An aspartate on a β-strand, its carboxylate set among valines, glycines and a proline, marks the site that this nanobody faces on a copper(I)-binding protein from Betaproteobacteria. Nothing here is measured: the structures and the effects on binding are all computed.

Target sequence: MKKNHFLTAIALALAASASTVHAHDDAYLDTQKAPHGGQLRMAGLYHLELVLDKSSPVIADKSVLVYVTDHAGQKISTANATGSATILAAKAKATVALVPDGDNRLKGVGRFASTPDMKVVITLTAKGQPPETARFTPLATMQDEHMDHSKH

Starting nanobody: QVQLQESGGGLVQPGGSLRLSCAASGFTFSDYYMSWVRQAPGEGREWVSRINTDGDPLYYADSVKGRFTIARDNVKNTLYLLMDSLKSDDTAVYYCAREAYDPRYGLTTDYWGQGTQVTVSS

In silico complex, binder last:
Amino acid sequence: MKKNHFLTAIALALAASASTVHAHDDAYLDTQKAPHGGQLRMAGLYHLELVLDKSSPVIADKSVLVYVTDHAGQKISTANATGSATILAAKAKATVALVPDGDNRLKGVGRFASTPDMKVVITLTAKGQPPETARFTPLATMQDEHMDHSKH
Amino acid sequence: QVQLQESGGGLVQPGGSLRLSCAASGFTFSDYYMSWVRQAPGEGREWVSRINTDGDPLYYADSVKGRFTIARDNVKNTLYLLMDSLKSDDTAVYYCAREAYDPRYGLTTDYWGQGTQVTVSS
């Protein structure tokens, strides 16, 4: 089957050349307010925000959302991107294809549990670009997990 | 049984407009991504546009961007393609396609209709 996705979505300046005053590690990203209430991680030249249901500890069909921005927080279109999520939770592994869902969002649906020790690996592939990977711990102890209506 | 029935094709002059419709039945239309796919004479199939379940356009082929608009009506179970500024290169059979999501494979086309002919000629 042929997909008519085109590679025009990603033109990033290297945020890694940012000054030593701004660390781009996971701890720094966890201090930032995620626009959709998820967890932010670097994947190469991108920031990825992972959003999934954190409240259901049982295996069930659940959505996985990934929002893509550059290192300055500007949206990057996902029209020509695909991805995958590998979810390790409750001693089980789930692999979930992520497909374009409009704007800067990728979406998949898979069967998994949301447990405190869960780990999620997201691979993002824009057409004609090497894959980029980020590792998430969405239920690890976080500074703030409250609702913020201004983000929606 | 799943049925997709296209309509609205025809003969039109360059620069003209057409609206294609696809009536869907035999499944829960609002649960599926949908696409328009075209096949010109002697060519393979080309995905023209795709739309998610909420009516957000996800994709347009570069050759139609800015001229074609995909839309859906989940109450009437109908998919639309509004085609403006038609060119001779748009001559093709246009198919309505249902896109099934699978966590292993992503989106795959599992049903399409009989097609409707669009001919753009002077």

Numbering runs sequentially along each chain, without an antibody scheme. The aspartate is target D101, which hydrogen-bonds with binder Y33 in CDR1 and N52 in CDR2. Binder L58, also in CDR2, rests against target P100 and D101. In CDR3, binder Y101 hydrogen-bonds to the backbone of target A97 and V109 and lies against them and G108. Binder P103 makes a main-chain hydrogen bond with target A97, and binder L107 covers target V99. Each trial mutates the incumbent, the best design so far, and is compared with it. Mutations always name binder residues.

Trial 1, Y59I/Y101V, is predicted to weaken binding. Y59 in CDR2 has no lasting contact, but valine cannot supply the hydrogen bonding or reach of binder Y101's side chain. The variant has no reliable placement on the target, so blaming that loss is an inference.

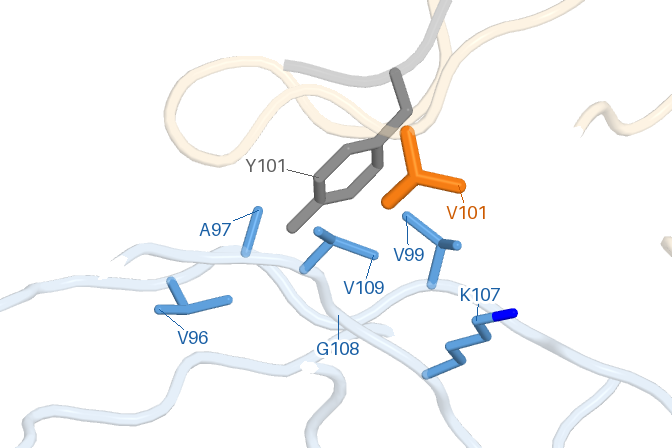
Y101V is shown with the old side chain in gray, the new in orange, and target residues including A97, G108 and V109 in blue. Here and below, any dashes link polar atoms that lie close in one sampled model; the description keeps to bonds found in a majority of the models.

In trial 2, Y33F/E99F is computed to be strongly unfavorable. Phenylalanine lacks the hydroxyl that binder Y33 offers target D101, a plausible reason why no dependable complex emerges. Binder E99 in CDR3 makes no regular contact, but replacing its charge with a ring could disturb the loop.

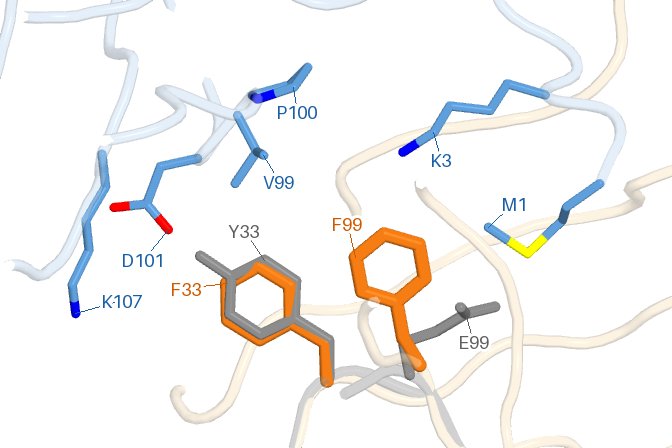
Y33F/E99F is overlaid on the earlier pose, near target V99, P100, D101 and K107.

Y101M/T108F, trial 3, is predicted to be harmful. Flexible methionine replaces the ring and hydroxyl facing target A97 and V109, while binder T108 in CDR3 has no stable contact to lose. The new binding geometry is uncertain, and either mutation could be responsible.

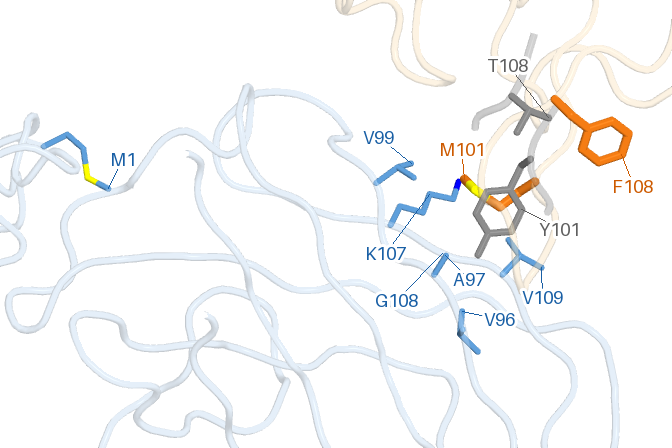
Y101M/T108F appears with target A97, V99, G108 and V109.

Trial 4, D56L/Y105R, is predicted to strengthen binding. In CDR2, D56 has no settled partner, whereas leucine lies against target G102. Glycine leaves its backbone open to a nonpolar side chain, and removing an acid near target D101 may also ease repulsion. Binder position 105 in CDR3 makes no consistent contact either way, so leucine is the likelier contributor. Both mutations are carried forward.

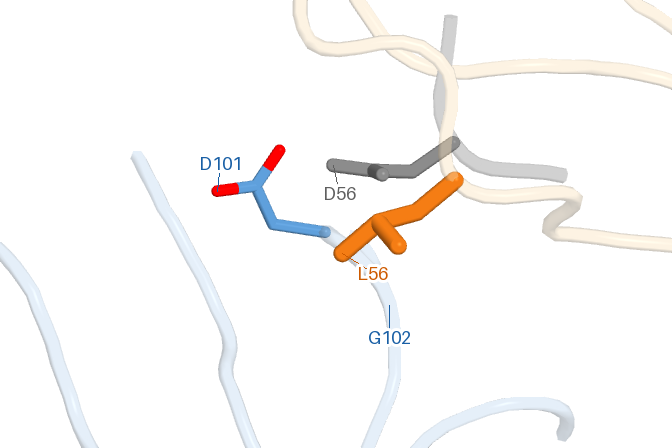
D56L is shown beside target D101 and G102.

For trial 5, L58F/Y101L, the computed effect is very unfavorable. One mutation enlarges the side chain against target P100 and D101; the other removes the hydrogen-bonding ring now over target V99, G108 and V109. Without a trustworthy model of the complex, the effects cannot be separated.

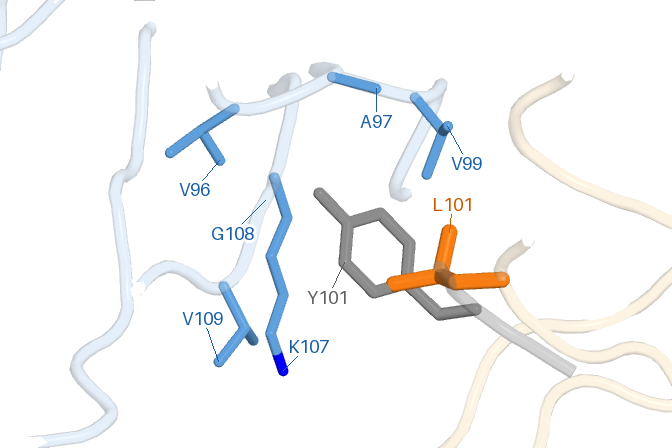
Y101L is superimposed on the earlier pose, with target A97, V99, G108 and V109.

Trial 6 makes L58S/Y101S and is predicted to weaken binding greatly. Small, polar serines probably give up much of the surface buried at target P100 and V109, and the nanobody finds no clear seat.

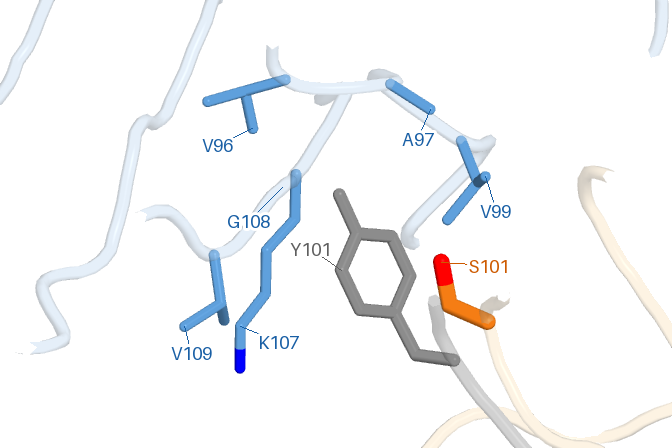
Y101S is placed on the earlier pose, facing target A97, V99, G108 and V109.

P103W/L107M in trial 7 is predicted to be very harmful. Binder P103 bonds to target A97 through its backbone, which tryptophan could do in principle, but proline's rigidity may hold that backbone in position. Methionine also alters the shape presented to target V99. The resulting contacts are unresolved.

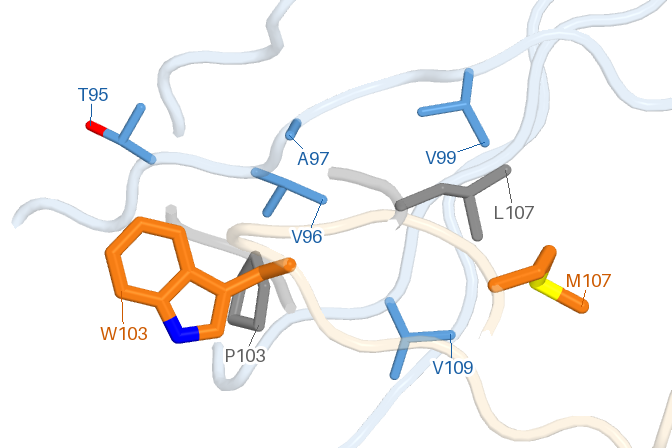
P103W/L107M is drawn with target T95, V96, A97, V99 and V109.

Trial 8, Y101I/R104L, is computed to be favorable. Isoleucine gives up the tyrosine's hydrogen bonds but keeps contact with target V99, G108 and V109 and adds K107, suggesting that nonpolar fit can suffice here. In CDR3, L104 grazes target A97, where arginine had no persistent contact. Meanwhile binder Y33 gains a hydrogen bond to the backbone of target P100, which binder L58 stops touching. The pair shares the credit and enters the incumbent.

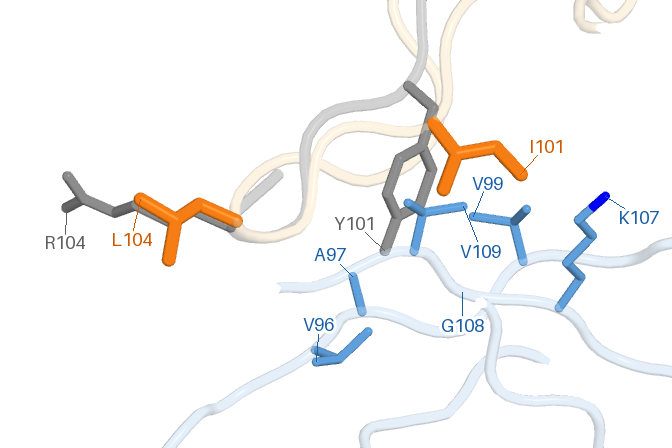
Y101I/R104L is shown against target A97, V99, K107, G108 and V109.

With L58N/I101F, trial 9 is predicted to weaken binding sharply. A polar amide replaces the leucine against target D101, and a ring replaces the isoleucine over target V99 and K107 to V109. No convincing bound arrangement results, and this trial alone cannot say which change matters.

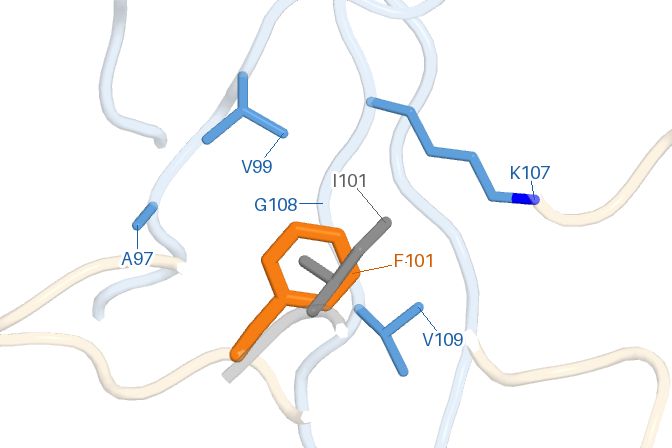
I101F appears beside target A97, V99, K107, G108 and V109.

Trial 10, I101F/T108L, is predicted to be helpful. Phenylalanine loses target V99 but stays on K107, G108 and V109, where a flat ring may suit the space over the glycine. Binder position 108 has no regular contact before or after, so the contacts do not fully explain the gain. Both mutations are kept. Since trial 9 also contains I101F, L58N becomes the main suspect there, although T108L could be compensating here.

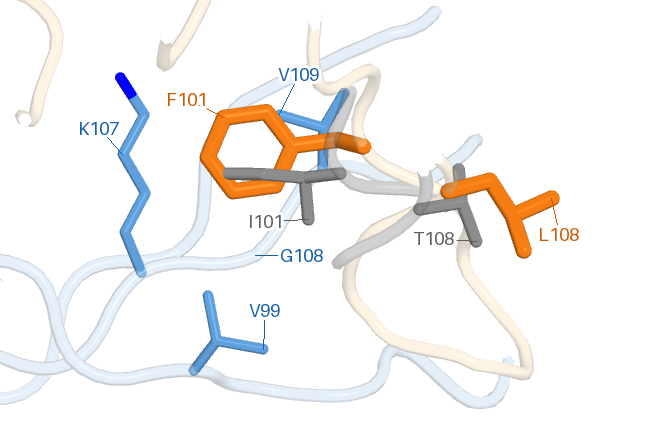
I101F/T108L is drawn with target V99, K107, G108 and V109.

In trial 11, L56E/D110L is computed to be highly unfavorable. Glutamate replaces the leucine on target G102 and returns an acid to the neighborhood of target D101 and D103, where repulsion is plausible. Binder D110 in CDR3 has no steady partner on the target but might support its own loop. The variant cannot be placed reliably.

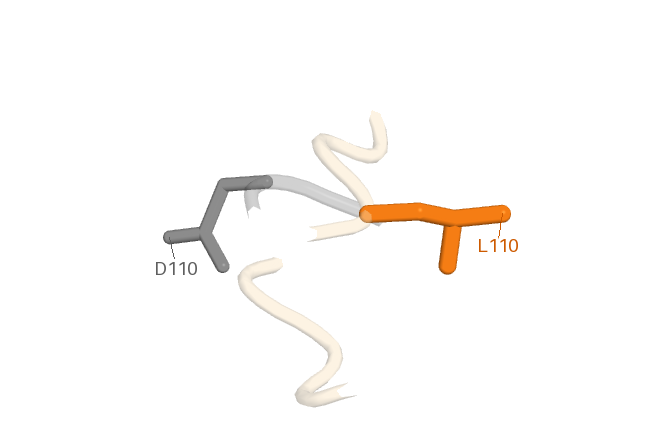
D110L is overlaid on the earlier pose, with no target residue close enough to draw.

L58V/F101L, trial 12, is predicted to be very harmful. Both side chains remain nonpolar but shrink, and the binding mode becomes uncertain. Reaching target D101 and the K107 to V109 stretch may depend on shape as well as hydrophobicity.

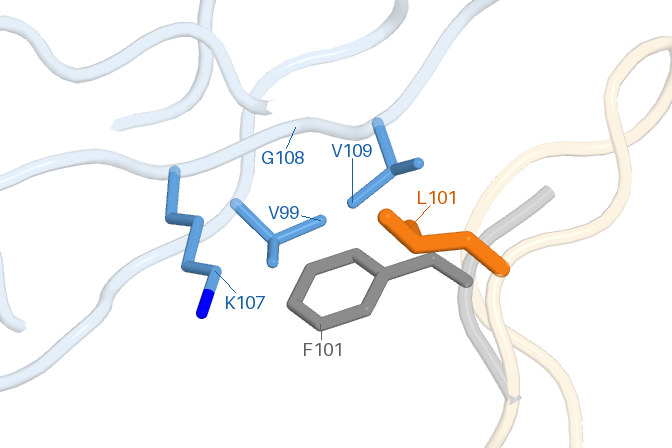
F101L is set on the earlier pose, near target V99, K107, G108 and V109.

Trial 13 brings F101R/P103R, which is predicted to weaken binding severely. Flexible, charged arginines replace both the ring beside target K107 and the proline bonded to target A97. Repulsion from that lysine and a looser CDR3 are possible causes, with no dependable structure to check them against.

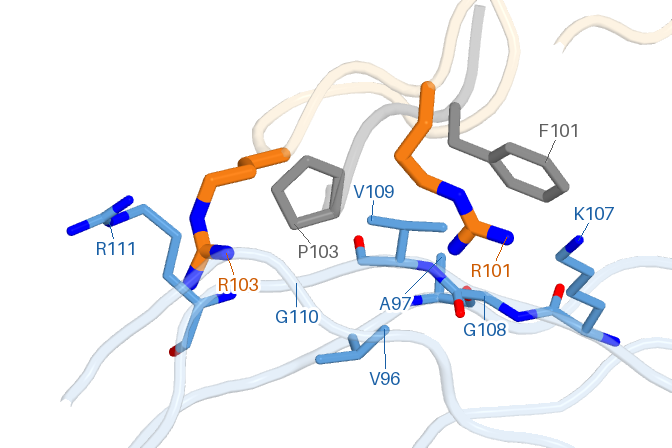
F101R/P103R is superimposed on the earlier pose, with target A97, K107, V109 and R111.

The computed effect of trial 14, N52K/F101D, is strongly unfavorable. Binder N52 hydrogen-bonds to both the backbone and side chain of target D101, and lysine, though opposite in charge to that aspartate, is probably too long to copy the geometry. F101D also removes the ring over target G108. No well-defined complex remains.

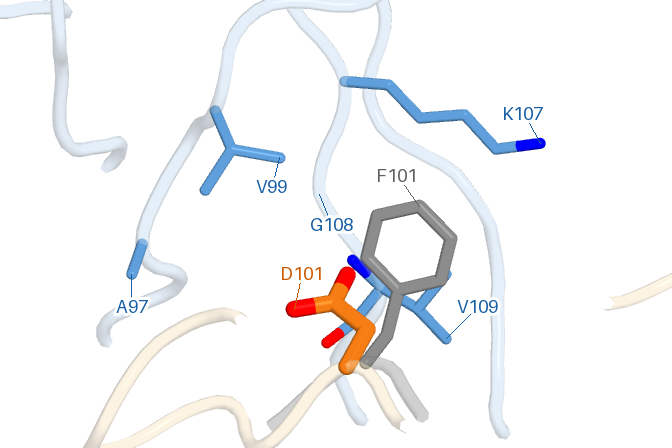
F101D is placed on the earlier pose, beside target V99, K107, G108 and V109.

Trial 15, L56G/R105K, is predicted to be highly harmful. Glycine has no side chain to lay on target G102 and may loosen CDR2. Binder R105 only brushes target A97 in the incumbent, and lysine keeps its charge, but the variant's placement is too uncertain to clear that mutation.

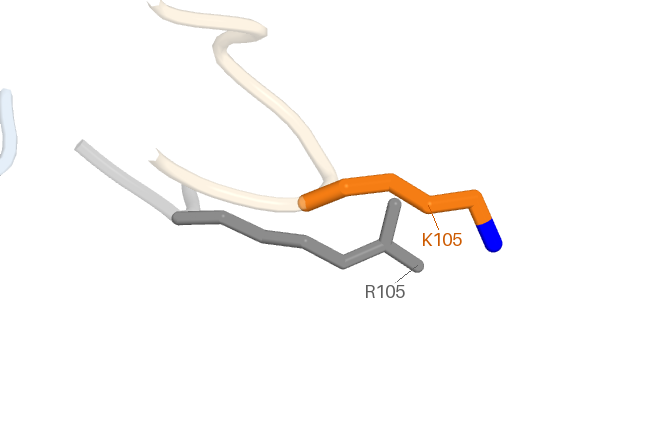
R105K is overlaid on the earlier pose, with no target residue near enough to show.

In trial 16, L56E/D102Y is predicted to weaken binding greatly. Glutamate merely skims target D101 and G102, where leucine sat against G102. In CDR3, position 102 trades a faint contact with target A97 for one with V109. Binder F101, P103 and L104 gain contacts with target V99, G110 and T95, respectively, while binder Y33 loses its bond to target P100. The added CDR3 contacts apparently do not make up for the disruption around the target's aspartate.

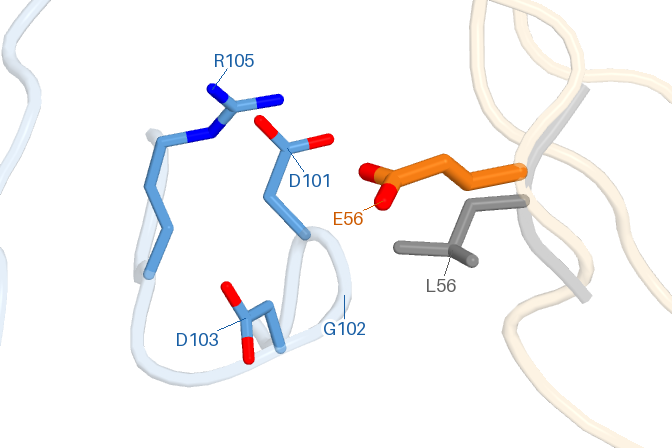
L56E is shown with target D101, G102, D103 and R105.

F101I/R105K, trial 17, is computed to be very unfavorable. The ring on target K107 to V109 and the arginine grazing target A97 are replaced, and no clear binding mode survives. Isoleucine served in an earlier incumbent, so the contacts poorly explain so large a drop. R105K, shared with trial 15, may matter more than it appears to.

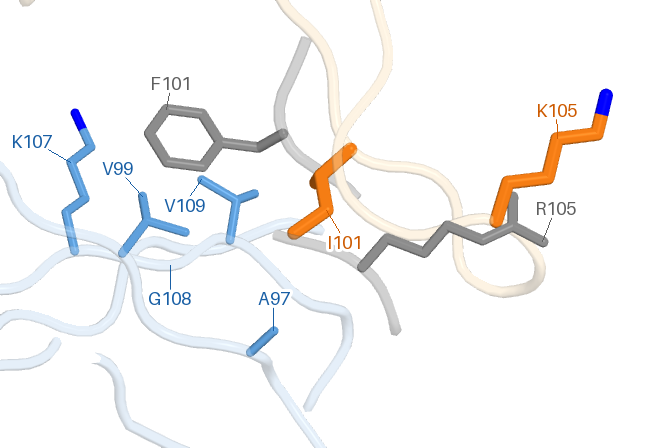
F101I/R105K is set on the earlier pose, with target A97, V99, K107, G108 and V109.

Trial 18, L58V/L104W, is predicted to be severely harmful. Valine may fall short of target D101, while tryptophan may be too bulky where leucine lightly meets target A97. The new contacts cannot be assigned.

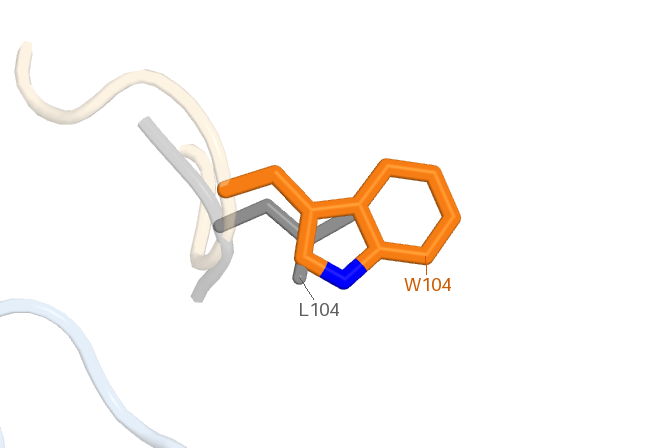
L104W is superimposed on the earlier pose, with no target residue within drawing range.

The best design overall is that of trial 10, predicted to bind far more strongly than the start. It carries D56L/Y101F/R104L/Y105R/T108L.

Final nanobody: QVQLQESGGGLVQPGGSLRLSCAASGFTFSDYYMSWVRQAPGEGREWVSRINTDGLPLYYADSVKGRFTIARDNVKNTLYLLMDSLKSDDTAVYYCAREAFDPLRGLLTDYWGQGTQVTVSS

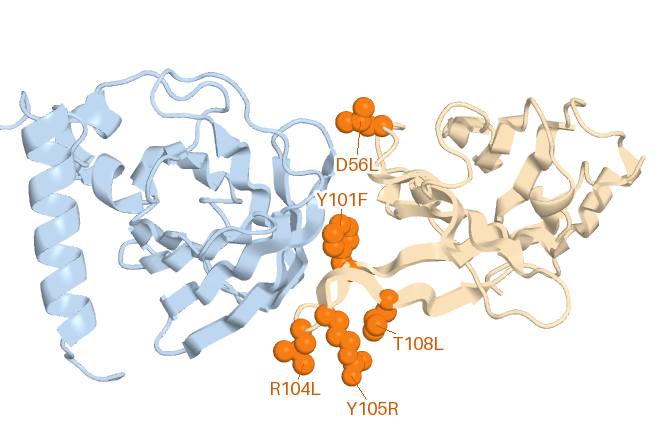
The whole final complex is shown with the target in pale blue, the binder in pale orange, and side chains that differ from the start as orange spheres.

The predictions favor a binder that surrounds target D101 with neutral hydrogen-bonding groups and nonpolar cover. Binder Y33 and N52 supply the hydrogen bonds, L58 rests on the aspartate, and L56 covers neighboring target G102. In the final model, binder D54 also forms a salt bridge with target R105. In CDR3, they favor a nonpolar side chain at binder position 101 over target K107 to V109, with phenylalanine in the best design and isoleucine workable in some backgrounds. Binder P103 holds the backbone bond to target A97, and binder L107 covers target V99.

The predictions argue against an acid or glycine at binder position 56, a charge at 101, and the replacements tried for Y33, N52, L58, P103 and L107. Even the mild R105K appears only in variants computed to be much weaker. Because every trial changes a pair of residues, each of these single-position preferences remains an inference.